# A helical minibinder for a UPF0236 family protein

A tryptophan sits amid a long, largely hydrophobic helical surface on the target, a UPF0236 family transposase-like protein from Heyndrickxia. A 68-residue binder lays two helices along this surface. All structures and binding effects here are predictions, and nothing has been measured.

Target sequence: MDIISIIARLLKDTKSLIEFEEQVKILIQNAFTQWVGEIFETLDKTIKQKKLEDGWEYCRSDNRSIQFLFGNVTFKRSLMHDQKGNSHYPLDEWLGLVPHQRYSPLVELKVAELASENTYRKVADILKEWTAVSLSHTTVGNMVKHVGKTQAEADKALVEELEIAVSLPEGKK

Starting binder: DKIEKIIDRMFKFYEKILDLLIYYLLKKKSGNEDDEEIVKELYNKLKKKLKDFKKEMKKAVKEINKNL

Backbone model:
Amino acid sequence: MDIISIIARLLKDTKSLIEFEEQVKILIQNAFTQWVGEIFETLDKTIKQKKLEDGWEYCRSDNRSIQFLFGNVTFKRSLMHDQKGNSHYPLDEWLGLVPHQRYSPLVELKVAELASENTYRKVADILKEWTAVSLSHTTVGNMVKHVGKTQAEADKALVEELEIAVSLPEGKK
Amino acid sequence: DKIEKIIDRMFKFYEKILDLLIYYLLKKKSGNEDDEEIVKELYNKLKKKLKDFKKEMKKAVKEINKNL
């Protein structure tokens, strides 16, 4: 669908500027998460080729989903065996993703930060209202425990160097 | 006009998120020239997609306003 047609439909169908802004946010979020997913799949092809040249074997491609502050990204990437027969997802390792992790390191750090001043239920409500992240208060608690143990120190140092501007879902609206 | 300002603000948020993602990847791949080049290519591609999408959205808004 052409972007002009989409915007015209939104302008015609929405009842207020607030509704328009919410719908435009969804539109941009969907495009951006799709593009990030396509980029990850392109990366996978490059990494896969390098691993094949190193003598690794391709097994199959599997889907993975990661929730970032900007939205849920789903991408297909390669399961491969190294020369010893051990299984890997080389893209996940290249990106620094931990097995079974559903949320980006930045999401986990923001959850821990908010939880230092709020109940876990309030943290979940804040993230749902102000970001693209949807999680339960139980998941908030699990993240706080995880962040407070070990992984957070390495990821926090990296995020602090990059400036924490991603914390900017607008507070006014 | 308020609609265009809303669009500008929303794309600024995603431009900032893109910058943070790329800085994270560049830091993680520091010292590997091939990986750094891959990350820079990803940045340029995503930045162009954001810029083009923002341009098309603002163009669509202006075109619709001319008909009102």

That tryptophan is target W35, which meets binder L46, K49, L50 and F53. Each design edits the incumbent, the best binder so far.

## Around target I28, W35 and I39

The first design is F11N+L18F+I38S. Binder F11 rests on target I28, L18 grazes target F32, and I38 skims target L43, T46 and K50. The binder bearing these edits is predicted to stick far worse than the starting design. No dependable pose emerges. Two hydrophobic side chains turn polar while another grows, and any could be responsible.

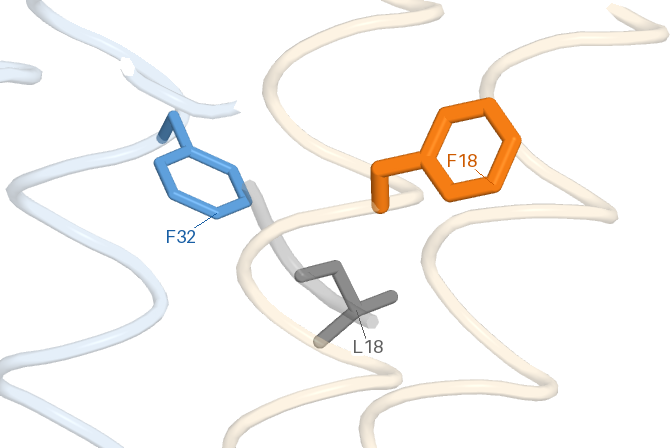
L18F near target F32, laid onto the earlier pose, with the old side chain gray, the new one orange and target residues blue. Dashes in these pictures mark polar contacts in a single prediction; the text follows the consensus of the predictions, so the two can differ.

K49V replaces a helix 2 lysine that lies against target W35. Per the model, it probably impairs recognition severely. The binder has no clear placement. Lysine's long aliphatic stem can cover an indole ring, whereas valine may fall short and suits helices less well.

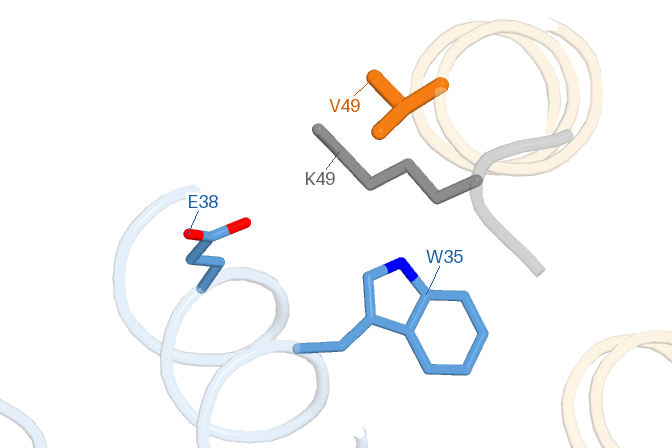
K49V with target W35 and E38.

I3V+L42P changes binder I3, on target F20, and binder L42, on target I39 and L43. This variant is predicted to bind less tightly than the incumbent. Its pose is uncertain. Proline disrupting helix 2 is the natural suspect, though the edits are not separated.

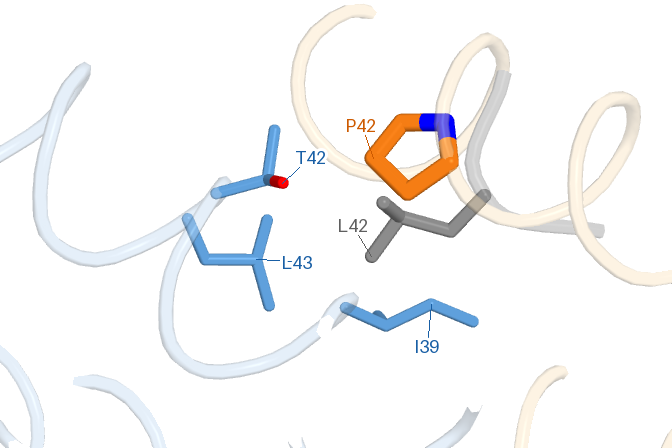
L42P with target I39, T42 and L43.

## The end of helix 1

In Y24F+K28Q, the outgoing tyrosine touches target L158 and the lysine brushes target L95 and G96. The pair leaves a stronger predicted binder, which becomes the incumbent. Binder F24 now meets target P105, and Q28 hydrogen-bonds to the target L95 backbone, while binder I17 loses target V166 and binder K27 loses target L158. Either the nonpolar ring or the new hydrogen bond could supply the gain.

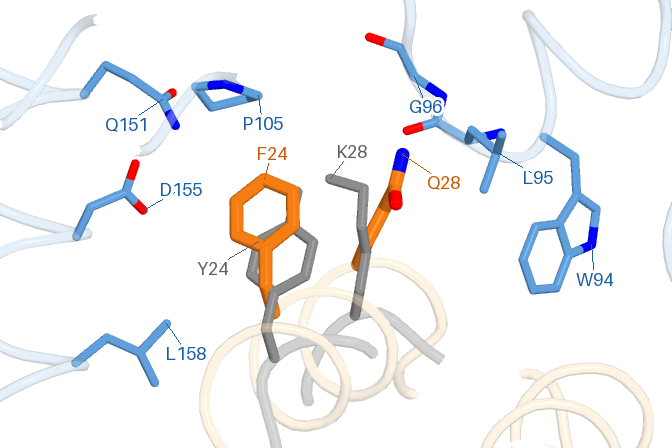
Y24F+K28Q with target residues including L95, G96, P105 and L158.

## The central face and its margins

F53P removes a helix 2 ring nestled among target I3, L27, I28, A31 and W35. The computed call: binding is sharply down. No reliable complex forms in the model. Proline probably both empties the pocket and distorts the helix.

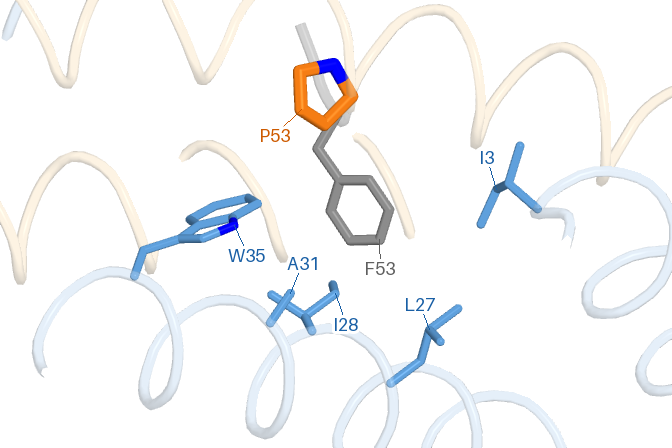
F53P laid onto the earlier pose, with target I3, L27, I28, A31 and W35.

K12R alters a helix 1 lysine with no lasting target contact. This binder is expected to stick about as well as the incumbent, which stays. Arginine finds no regular partner either, so exchanging positive side chains here seems immaterial.

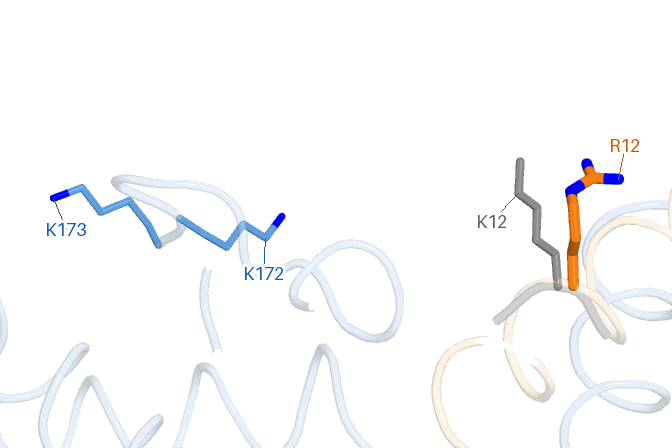
K12R with target K172 and K173.

F53V returns to the binder ring beside target I28 and W35. Per the model, it probably damages recognition badly. The pose is again unresolved. Valine is hydrophobic and keeps the backbone NH that proline lacks, so the two results suggest that this pocket needs bulk.

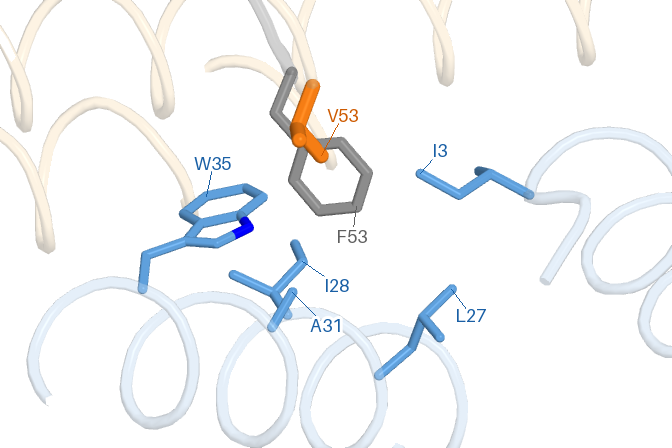
F53V with target I3, L27, I28, A31 and W35.

F11H+Y23H replaces binder rings on target I28 and on target L158 and L162, respectively. The variant is expected to bind much less tightly than the incumbent. The model cannot place it with assurance. Histidine's smaller, more polar ring may suit these aliphatic partners poorly at either position.

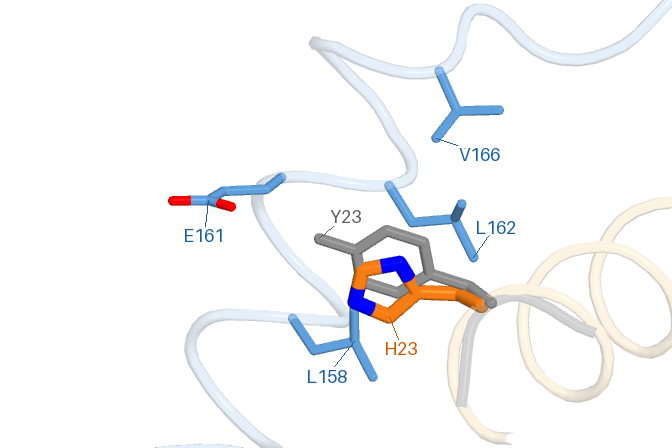
Y23H laid onto the earlier pose, with target L158, E161, L162 and V166.

## Helix 1 and its helix 2 neighbours

I3Q changes the binder isoleucine against target L11 and F20. It leaves the binder stronger in prediction and is carried forward. Glutamine keeps both contacts and binder I7 gains target F20, although binder R9 loses its salt bridge to target E21. Glutamine may pack through its methylenes while exposing its amide, but the contacts do not clearly explain the gain.

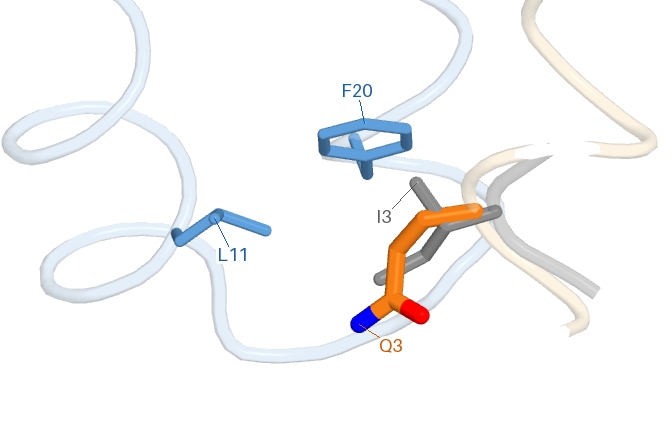
I3Q with target L11 and F20.

F11I+L46V shrinks binder F11, on target I28, and L46, on target W35, V36 and I39. Here the predicted call is flat, and neither edit is kept. Binder I11 still reaches target I28, V46 touches target F32 and I39, and the R9 salt bridge returns. Smaller hydrophobic residues appear tolerable in this combination.

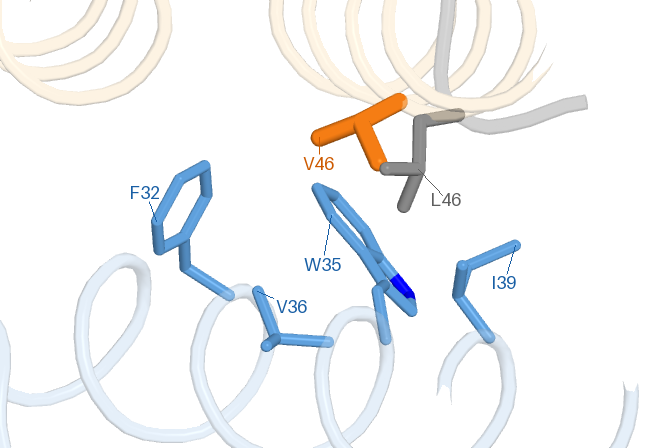
L46V with target F32, W35, V36 and I39.

K16R edits a binder lysine leaning on target A165. The resulting binder should, by the model, stick as well as the incumbent, which remains. Arginine retains that contact, presumably through a similar aliphatic stem, and binder M57 picks up target V24.

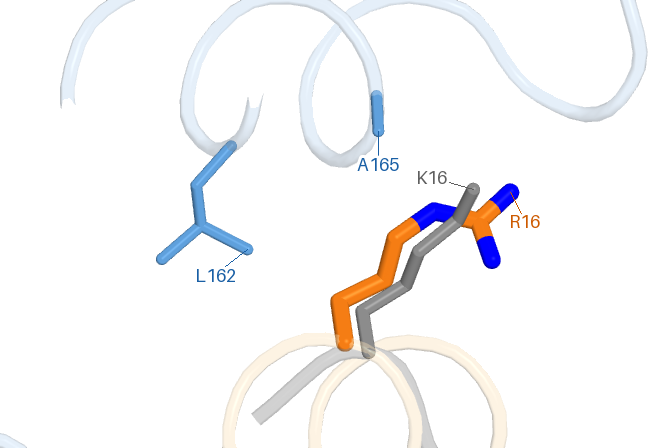
K16R with target L162 and A165.

Y14R+A60S replaces binder Y14, across target I28, Q29 and F32, and A60, against target I4 and I7. Per the model, recognition probably suffers greatly. No trustworthy pose results. Both edits add polarity against mostly nonpolar surfaces, so either could be costly.

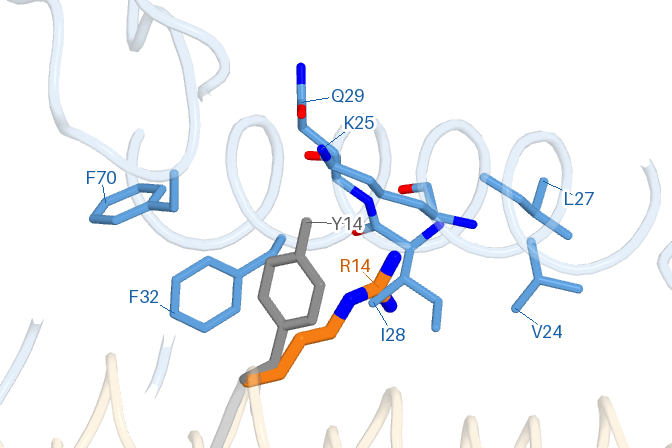
Y14R laid onto the earlier pose, with target residues including I28, Q29 and F32.

## Along helix 2

L46V+N65D shortens the binder leucine on target W35, V36 and I39 and changes an asparagine that just reaches target L11. This variant is computed to bind far less tightly than the incumbent. Binder V46 keeps target W35 and I39, D65 has no steady partner, and binder I64 loses target I7. Since L46V was tolerated alongside F11I, suspicion falls on N65D, but it is not isolated and these small contact changes hardly explain the drop.

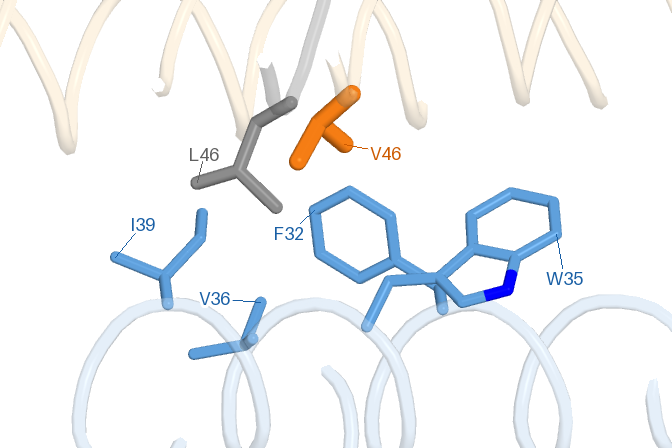
L46V with target F32, W35, V36 and I39.

L46R+L50M+F53V changes three binder residues surrounding target W35, with L50 also touching target F32. The edits leave a much weaker predicted binder. It adopts a different pose, where R46 touches target I39, forms a salt bridge with target E38 and hydrogen-bonds to target T42, but M50 and V53 make no persistent contact. F53V was damaging alone and could account for this; the new polar bonds do not rescue it.

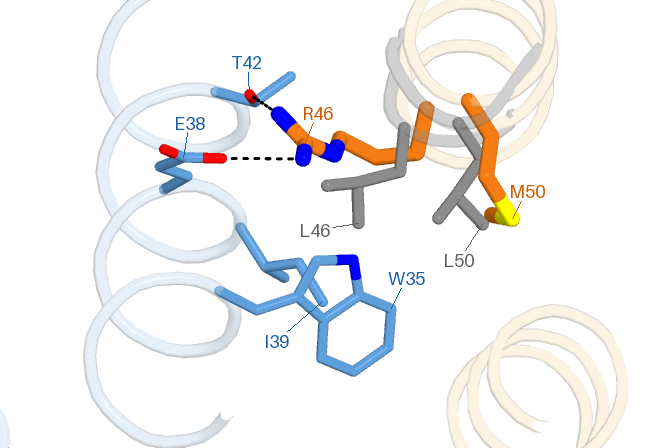
L46R+L50M with target W35, E38, I39 and T42, the old binder laid onto the new pose.

## From target F20 to W94

I6F enlarges a binder residue touching target L17, F20 and E21. The computed call is that binding is about level, so the incumbent stands. Binder F6 meets target E21 and V24, both of which binder M10 loses, and binder I7 leaves target F20. The ring seems to redistribute packing without improving it.

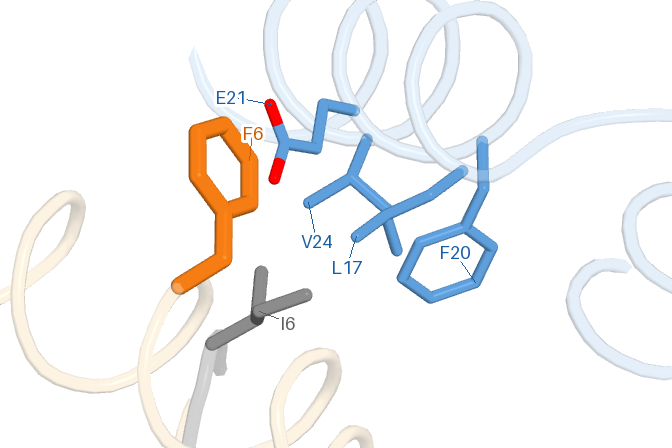
I6F with target L17, F20, E21 and V24.

K29A trims a binder lysine that lies on target W94 and hydrogen-bonds to its backbone. This binder is predicted to stick better and becomes the incumbent. Alanine still touches W94 but gives up the hydrogen bond, and binder Q28 loses its bond to target L95. Binder L21 gains target V36, F24 gains target L95, and R9 regains target E21. The small, helix-favoring residue may let helix 1 settle more snugly.

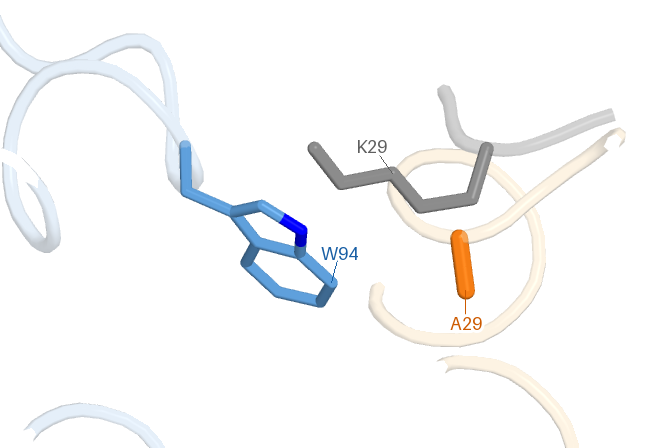
K29A with target W94.

## Around target F32 and V36

I17D+E36V+L46Y changes binder I17, on target F32 and F70; E36, with no regular contact; and L46, now on target F32, W35 and I39. Per the model, the combination probably enhances recognition, and all three edits are kept. Binder Y46 lies along target W35, E38 and I39 and hydrogen-bonds to E38, while binder L21 gains target F40. D17 retains both aromatic neighbours, an unusual setting for a charge, and V36 of the binder stays out of contact. Tyrosine's ring and hydroxyl offer a plausible explanation, but no edit can be credited separately.

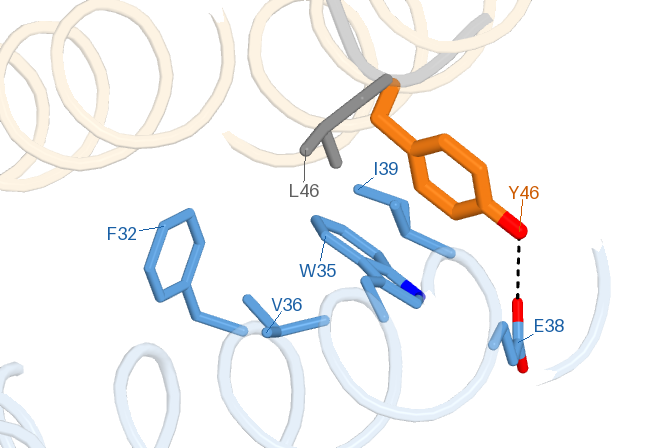
L46Y with target F32, W35, V36, E38 and I39.

L21Q+Q28A+E56F alters binder L21, on target V36 and F40; Q28, now touching target W94 and bonded to its backbone; and E56, which grazes target I3. The variant is predicted to bind far less tightly than the incumbent. Its placement is unreliable. Lost hydrophobic packing, the missing hydrogen bond or the added ring could each contribute.

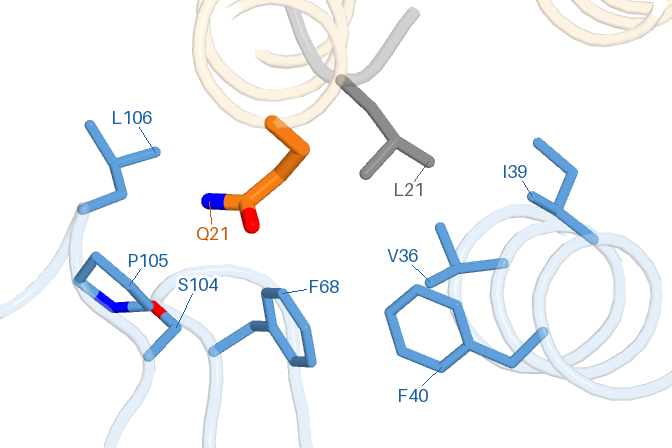
L21Q with target residues including V36, I39 and F40.

## What the target wants

The best design carries I3Q+I17D+Y24F+K28Q+K29A+E36V+L46Y. It is predicted to bind far better than the start, with a confidently modelled interface.

Final binder: DKQEKIIDRMFKFYEKDLDLLIYFLLKQASGNEDDVEIVKELYNKYKKKLKDFKKEMKKAVKEINKNL

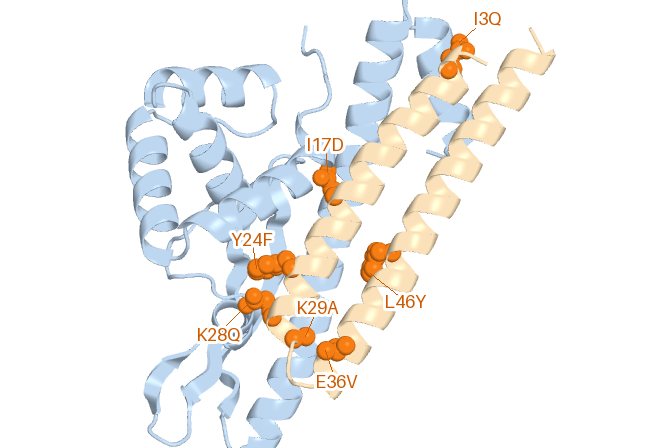
The final complex, with the target pale blue, the binder pale orange and side chains differing from the start as orange spheres.

The predictions favor a continuous, mostly hydrophobic face across both helices. Single edits argue most clearly for a large ring at binder 53, between target I28 and W35, and a long side chain at binder 49 over W35. They also favor glutamine at binder 3 and alanine at binder 29.

Combined edits suggest, less firmly, keeping binder 11, 21, 42 and 50 hydrophobic, 14 aromatic and 60 small and nonpolar. Binder Y46 suits target W35 and E38, while binder F24 and Q28 supply packing and a backbone hydrogen bond around target W94 and L95. Binder 12 and 16 accept lysine or arginine, and 6 accepts isoleucine or phenylalanine.

The predictions discourage proline within helix 2, valine at binder 49 or 53, and trading central hydrophobic packing for polar contacts.